Biochemist: The target is an XRE-family helix-turn-helix transcriptional regulator from Bacillaceae, possibly just one domain, and the binder is an antibody Fv.

Target: MNRKKFRRVFGFYMRQARENRDLSVDHLAHEANVDRRTIQRIESGETSPKHETVFNLAYALQIDINEIHHQIIKDSKHSPPLE

Starting Fv: VH: EVKLEESGGGLVQPGGSMKLSCAASGFTFKNHNMDWVRQSPEKGLEWVAEIREKKSGNAIHYAESVKGRFTVSRDDSKSSVYLQMNSLRAEDTGIYYCSGLYSFYWGQGTLVTVSA VL: QVVLTQSPGIMSASPGEKVTITCSASSSVNEIYWFQQKPGTSPKLWIYSTDLLASGVPARFRGSGSGTSYSLTISRMEAEDAATYYCQQKGKGRQTFGGGTKLEIK

Predicted starting complex, target first:
Amino acid sequence: MNRKKFRRVFGFYMRQARENRDLSVDHLAHEANVDRRTIQRIESGETSPKHETVFNLAYALQIDINEIHHQIIKDSKHSPPLE
Amino acid sequence: EVKLEESGGGLVQPGGSMKLSCAASGFTFKNHNMDWVRQSPEKGLEWVAEIREKKSGNAIHYAESVKGRFTVSRDDSKSSVYLQMNSLRAEDTGIYYCSGLYSFYWGQGTLVTVSA
Amino acid sequence: QVVLTQSPGIMSASPGEKVTITCSASSSVNEIYWFQQKPGTSPKLWIYSTDLLASGVPARFRGSGSGTSYSLTISRMEAEDAATYYCQQKGKGRQTFGGGTKLEIK
């Protein structure tokens, strides 16, 4: 999985976690003390978050980032090789 | 390996009741939303119900066509989701699928036929 | 509720032809999911989040669109691509499917 696809898939899972809790971007930004534009860029796959930002979002969302990473790895094992 | 297996379908008369089950394995069931989706020749694929994972409060949503007649539930200790169908109508006839992990996995379906 | 209208309802394509299937939403949605289904089998997630190919989906497939207008494109039709394709939206706890597009090989 290339870096651009990884960012898009990670952003998808992060957005699903927020939406499942019926949180707006503004509410998550407030709860996580993260700028709303940063959340939007992460969810769209435009940027990779810094380590601290990931932990702040995971705490606010009450999710396990390792579980998300594991799911992304499982998905990539069933994808065609990226060459 | 993720597996979803529906059961409980069959023939039922209009006005009758039926309970469908979906047994899941190969993932941490409690952390994922589950859906019921049905299919008929006339209507194609039709979403029926969603039950969200525990940390999202197990929130439940129904299609308007089944609201008040169908009840979705889950038992995380058994990795199972259920669909209680009451006041069944001919238009409820179809193949019923359970679906999970953001629609990446579907069971093989169980046939429900509502006919006099 | 958001109504999804797929076009065409049925079509045929020869091997190597470009295929485009459309999905129009009655109101703006954030993204569309696509499913492939062959007779006697369960639907398979084919494209998610508008343009992300699911695991195992050939690179000749592409998803695109925004707002109310979305499409699935096959750059070069192959016999194995003959199937029925459904679009789906999952907005706000109310999910809807399009009516399907049956794609046949000539």

Where is the site?

Structural biologist: Mainly on two target helices, one carrying R8, F12, R15 and N20, the other E67. Heavy and light mark antibody residues, numbered sequentially along each chain; the rest are the target's. All structures and outcomes here are computed, not measured.

Biochemist: Heavy S56 hydrogen-bonds to N20 and R21, heavy F104 grazes Y13 and D75, and light D51 salt-bridges R8. Estimate how heavy S56->A and F104->H with light D51->S affect binding.

Structural biologist: They likely maintain it, so the start remains the baseline. Alanine only rests on N20, histidine stays peripheral, and serine hydrogen-bonds to R8. New bonds to D75 and S79 may offset the losses.

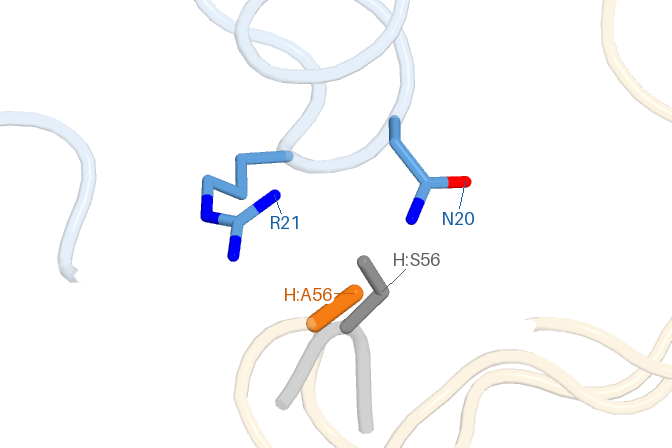
Heavy S56->A beside N20 and R21, with the old side chain gray, the new one orange and target residues blue. Here and below, any dashes link polar atoms that lie close in one sampled model; only those that persist from model to model count as bonds in the text.

Biochemist: Heavy R52 bonds to D22 and the N20 backbone; heavy Y102 lies against F12, Y13 and Q16. Are heavy R52->F and Y102->K expected to enhance or reduce affinity?

Structural biologist: Expected to reduce it. Phenylalanine touches N20 but forms neither bond. Lysine keeps the tyrosine's neighbors, though its charge may suit that aromatic patch poorly.

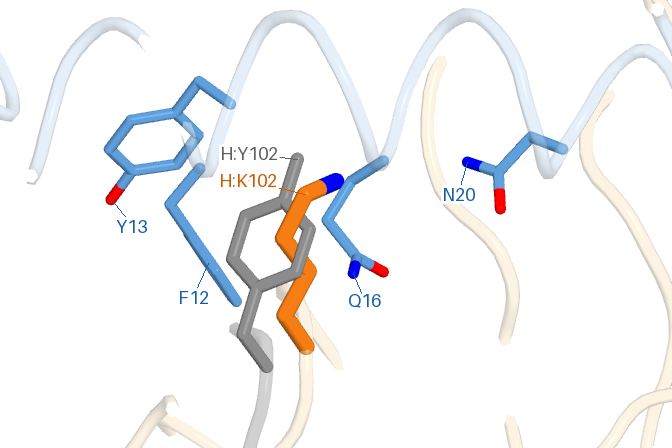
Heavy Y102->K with F12, Y13, Q16 and N20.

Biochemist: Heavy K55 brushes R21 and Q62, heavy L101 brushes Q71, and light N30 brushes E19. Do heavy K55->A and L101->F with light N30->R improve or spoil binding?

Structural biologist: They are predicted to improve it, making this the baseline. Alanine stays marginal, phenylalanine settles against Y13, E67 and Q71, and arginine salt-bridges E19 despite lying against positive R15. The longer reach of those last two probably helps, though neither is tested alone.

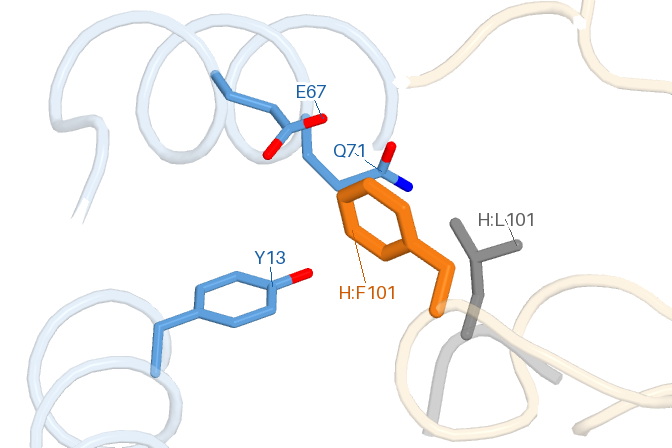
Heavy L101->F with Y13, E67 and Q71.

Biochemist: Light R30 now pairs with E19, light Y48 contacts F12, and light D51 pairs with R8. With light R30->W, Y48->L and D51->Q, does the Fv hold on as well?

Structural biologist: No, far less well in the prediction. Leucine still meets F12, but both salt bridges vanish, a plausible cause.

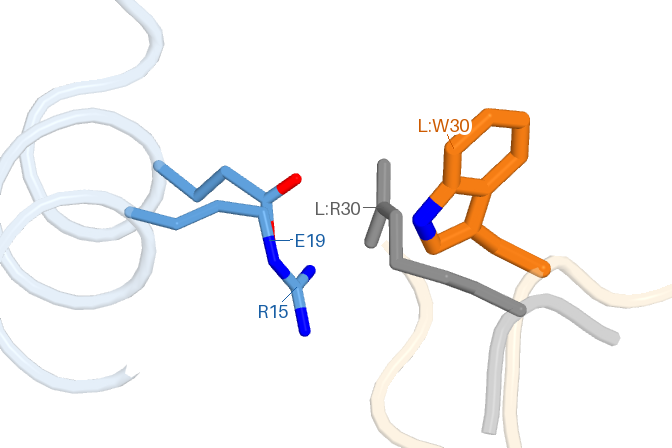
Light R30->W near R15 and E19.

Biochemist: Heavy S56 bonds to the N20 backbone, and light S49 touches F12. With heavy S56->V and light S49->N, would binding suffer?

Structural biologist: No, predicted binding improves, and both mutations join the baseline. Valine trades that bond for packing against R21, while asparagine keeps F12 and hydrogen-bonds to R15. Heavy F104 also takes over from heavy Y102 at F12, so the gain may be shared.

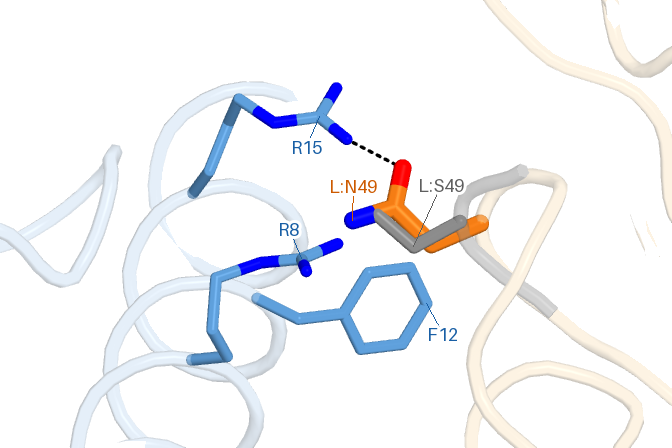
Light S49->N with R8, F12 and R15.

Biochemist: Heavy Y102 sits against Y13, Q16 and I68; light Y33 and Y48 flank F12. Heavy Y102->N with light Y33->H and Y48->W: good idea or bad?

Structural biologist: Predicted binding drops sharply. Histidine and tryptophan retain F12, the latter adding V9 and Y13. But asparagine seems too small to replace the ring, and heavy F104 loses its packing.

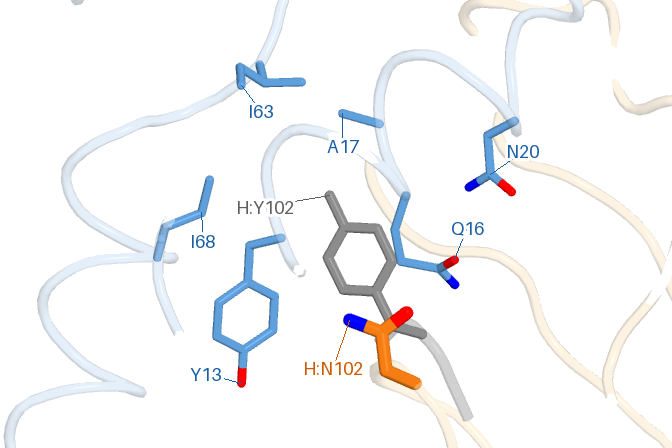
Heavy Y102->N with Y13, Q16, A17, N20, I63 and I68.

Biochemist: Heavy H32 hydrogen-bonds to E67, heavy F101 covers E67 and Q71, and light Y33 meets F12. What is your estimate for heavy H32->R and F101->Y with light Y33->W?

Structural biologist: Likely a large impairment. Arginine salt-bridges E67, tyrosine bonds to Q71, and tryptophan keeps F12. Yet heavy T28 loses its bonds to D64 and E67, perhaps because the bulkier residues shift the fit.

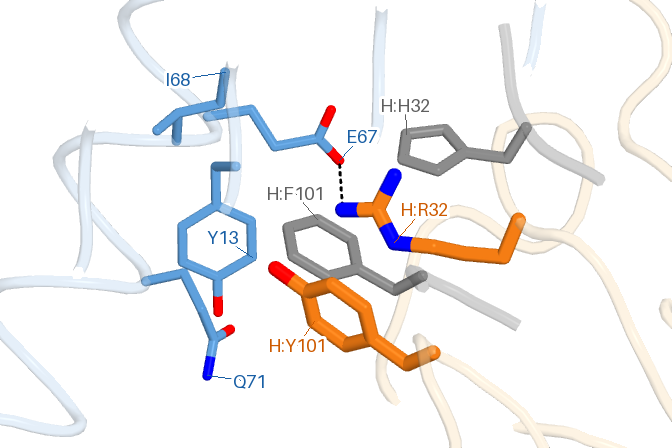
Heavy F101->Y and H32->R with Y13, E67, I68 and Q71.

Biochemist: Heavy Y105 packs against Q71 and bonds to it; light Y48 contacts F12. Should heavy Y105->L with light Y48->W enhance or reduce affinity?

Structural biologist: A large reduction is expected. Leucine loses Q71. Tryptophan again spreads over V9, F12 and Y13 while heavy F104 loses its packing, suggesting the rings compete.

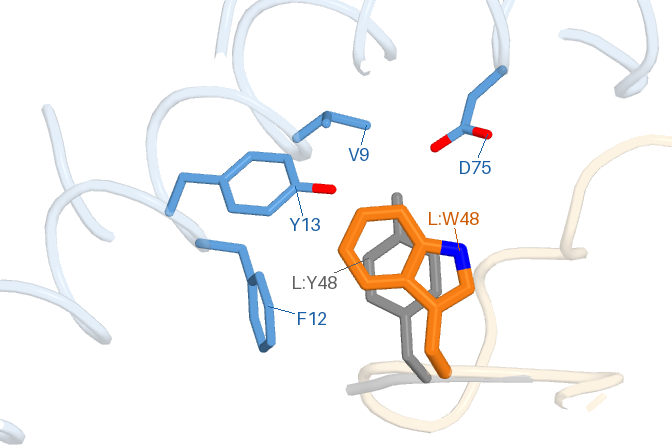
Light Y48->W with V9, F12, Y13 and D75.

Biochemist: Heavy R52 holds N20 and D22, heavy Y105 holds Q71, and light D51 holds R8. Do heavy R52->K and Y105->R with light D51->E help or hurt?

Structural biologist: They hurt, by prediction. Both salt bridges survive, but lysine misses the N20 backbone, and the new arginine leaves Q71 for a probably repulsive position near K74.

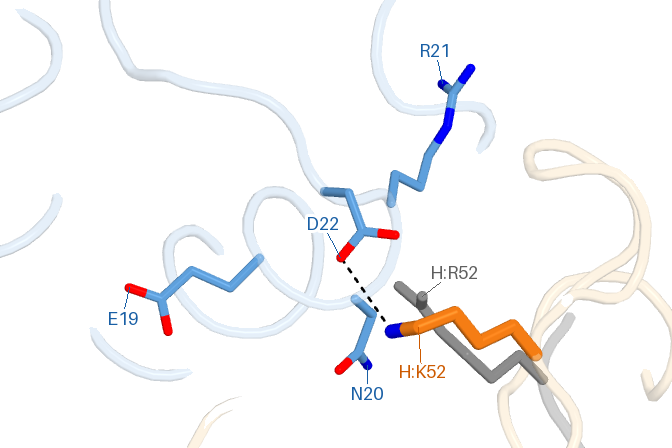
Heavy R52->K with E19, N20, R21 and D22.

Biochemist: Heavy N33 skims N20, heavy R52 bonds to N20 and D22, and heavy F101 covers E67 and Q71. Does the heavy N33->Y, R52->M, F101->Y mutant hold on as well?

Structural biologist: No, its modelled hold is weaker. Heavy Y33 and M52 rest on N20, and heavy Y101 on Y13 and Q71. Packing apparently cannot replace the arginine's polar bonds.

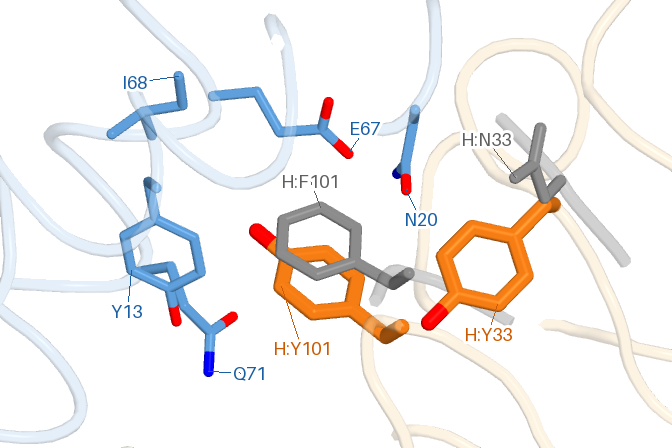
Heavy F101->Y and N33->Y with Y13, N20, E67, I68 and Q71.

Biochemist: Heavy Y105 engages Q71, light Y33 meets F12, and light L52 lies against R8 and L82. Would binding suffer with heavy Y105->S plus light Y33->R and L52->Y?

Structural biologist: Yes, severely, the prediction says. Light Y52 reaches R8 and V9, but serine loses Q71 and arginine hardly reaches F12. Removing both original rings is probably costly.

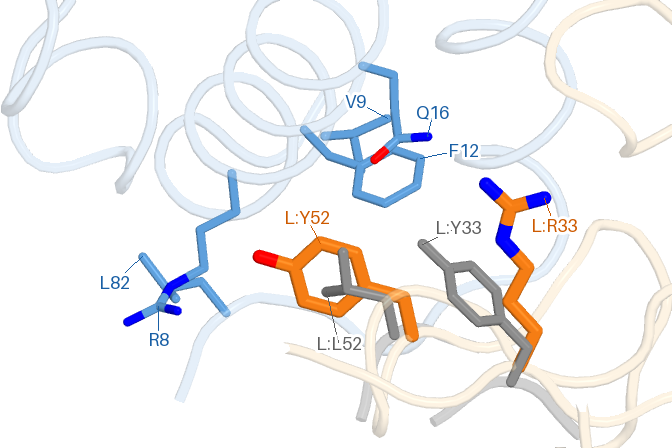
Light L52->Y and Y33->R with R8, V9, F12, Q16 and L82.

Biochemist: Heavy H32 bonds to E67, heavy R52 to N20 and D22, and heavy V56 leans on R21. Heavy H32->K, R52->E and V56->Y: good or bad for binding?

Structural biologist: Very bad, as modelled. Lysine pairs with E67 and tyrosine keeps R21, but glutamate faces D22, presumably turning attraction into repulsion.

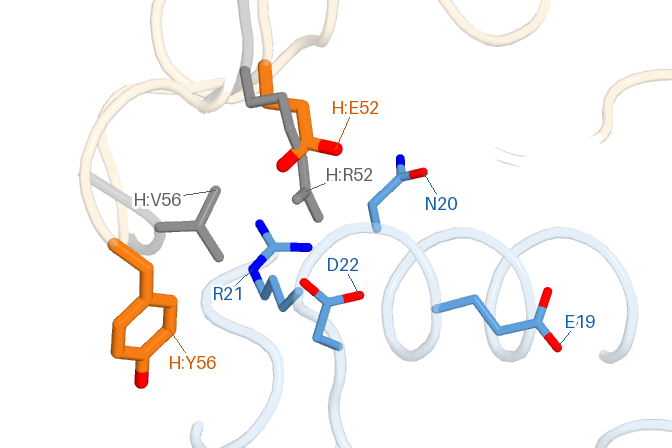
Heavy R52->E and V56->Y with E19, N20, R21 and D22.

Biochemist: Heavy F27 grazes E67, light L52 contacts R8 and L82, and light L53 contacts P80. Estimate the effect of heavy F27->E with light L52->E and L53->G.

Structural biologist: They likely impair binding greatly. Heavy E27 salt-bridges K74, and light E52 bridges K5 and R8. Those gains seem outweighed by placing an acid beside E67 and losing the leucines' nonpolar contacts with P80 and L82.

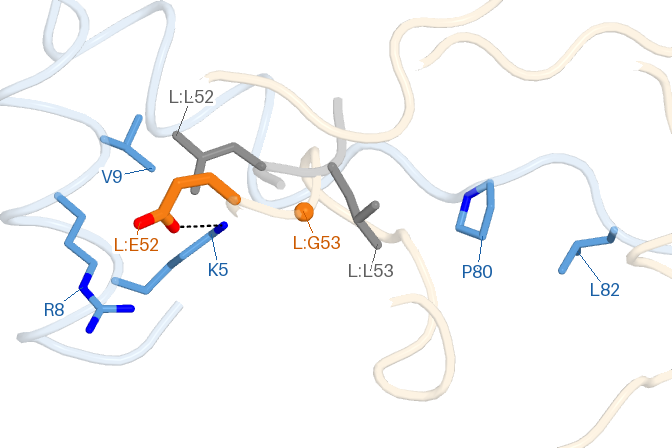
Light L52->E and L53->G with K5, R8, V9, P80 and L82.

Biochemist: Light R30 pairs with E19, light D51 with R8, and light L53 rests on P80. Are light R30->N, D51->S and L53->R enhancing or reducing?

Structural biologist: Expected to be reducing. Asparagine makes no lasting contact, and arginine only skims P80. Serine bonds to R8, as in the earlier neutral mutant, so I suspect the other two more.

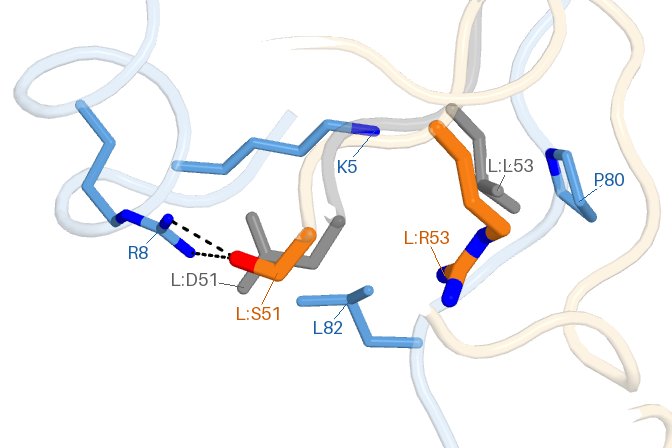
Light L53->R and D51->S with K5, R8, P80 and L82.

Biochemist: Heavy T28 bonds to D64 and E67, light Y33 meets F12, and light L52 meets R8 and L82. Do heavy T28->Q with light Y33->F and L52->N improve or spoil binding?

Structural biologist: They are predicted to spoil it badly. Phenylalanine keeps F12, but glutamine loses the D64 bond and asparagine gives up the leucine's packing. Light N49 also releases R15, so several losses may add up.

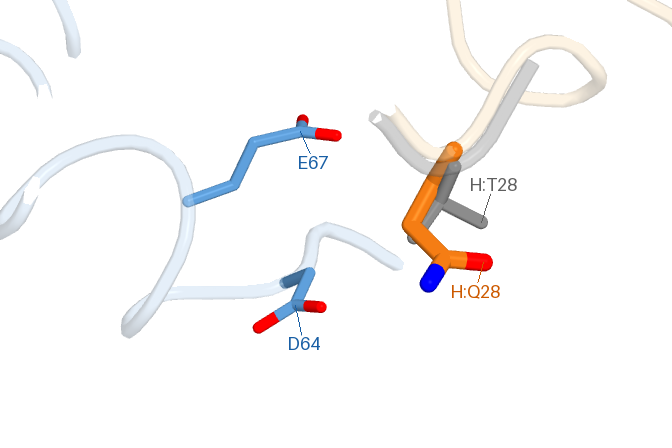
Heavy T28->Q beside D64 and E67.

Biochemist: Heavy F101 covers E67 and Q71, heavy F104 covers F12 and Y13, and light R30 pairs with E19. Is the hold as good after heavy F101->N and F104->I with light R30->Q?

Structural biologist: No, the computed hold weakens. Glutamine bonds to R15 but loses E19, and the smaller heavy-chain residues hardly reach the target, suggesting those positions need large rings.

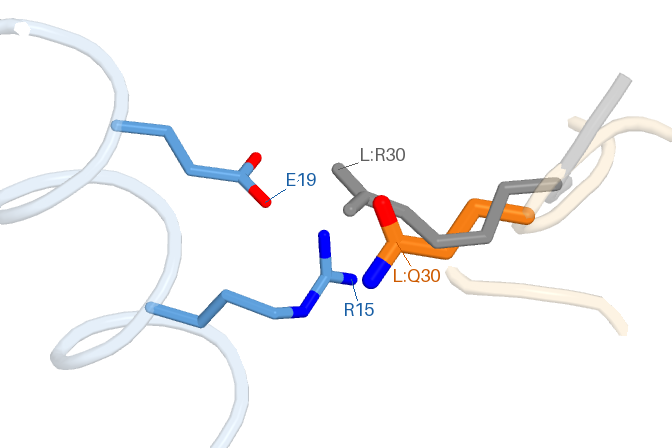
Light R30->Q with R15 and E19.

Biochemist: Heavy T28 bonds to D64 and E67, heavy N33 skims N20, and heavy F101 covers E67 and Q71. Would heavy T28->P, N33->F and F101->S cost binding?

Structural biologist: Yes, predicted binding suffers. Proline touches E67 but, lacking a hydroxyl and backbone NH, makes neither bond. Phenylalanine adds little at N20, and serine seems too short to reach the target.

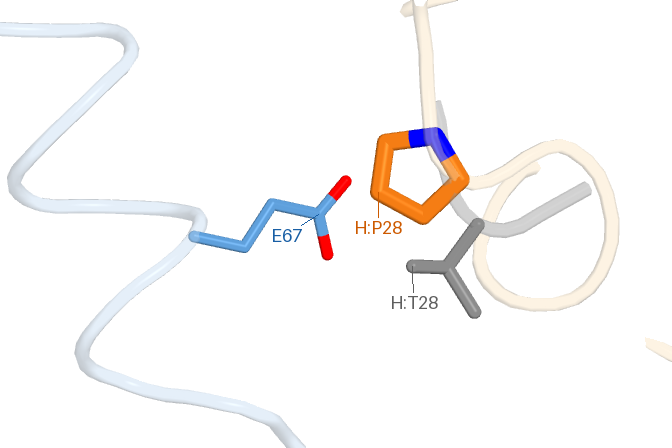
Heavy T28->P beside E67, with the old binder laid onto the new pose.

Biochemist: Which design comes out best?

Structural biologist: The baseline carrying heavy K55->A, S56->V and L101->F with light N30->R and S49->N. It is predicted to bind better than the start, with a confidently modelled interface.

Final Fv: VH: EVKLEESGGGLVQPGGSMKLSCAASGFTFKNHNMDWVRQSPEKGLEWVAEIREKAVGNAIHYAESVKGRFTVSRDDSKSSVYLQMNSLRAEDTGIYYCSGFYSFYWGQGTLVTVSA VL: QVVLTQSPGIMSASPGEKVTITCSASSSVREIYWFQQKPGTSPKLWIYNTDLLASGVPARFRGSGSGTSYSLTISRMEAEDAATYYCQQKGKGRQTFGGGTKLEIK

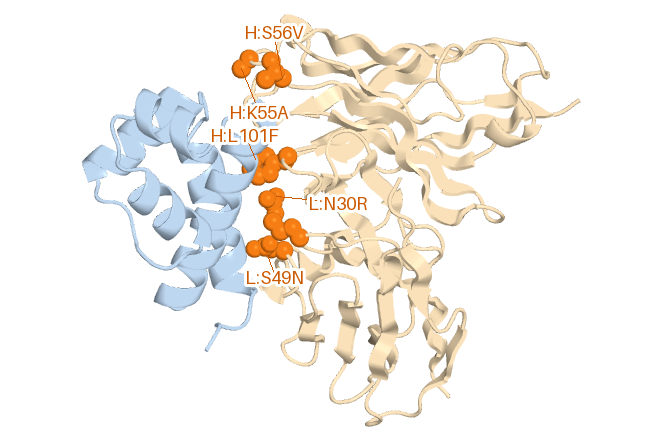
The final complex, target pale blue and binder pale orange, with side chains that differ from the start as orange spheres.

Biochemist: What does this target want from a binder?

Structural biologist: The predictions favor an aromatic center: heavy F101, Y102, F104 and Y105 with light Y33 and Y48, covering F12, Y13 and Q71. Around it they favor matched charges: heavy R52 for D22, heavy E53 for R21, and light R30, E31 and D51 for E19, R15 and R8, though serine may serve at light 51. Heavy T28 and H32 and light N49 supply hydrogen bonds, while heavy V56 and light L52 and L53 supply nonpolar packing.

They disfavor shrinking the central rings, tryptophan at light 48, replacing heavy R52, and acids facing D22 or E67. A new salt bridge does not guarantee a gain, and because the mutations come in groups, each position's preference remains an inference.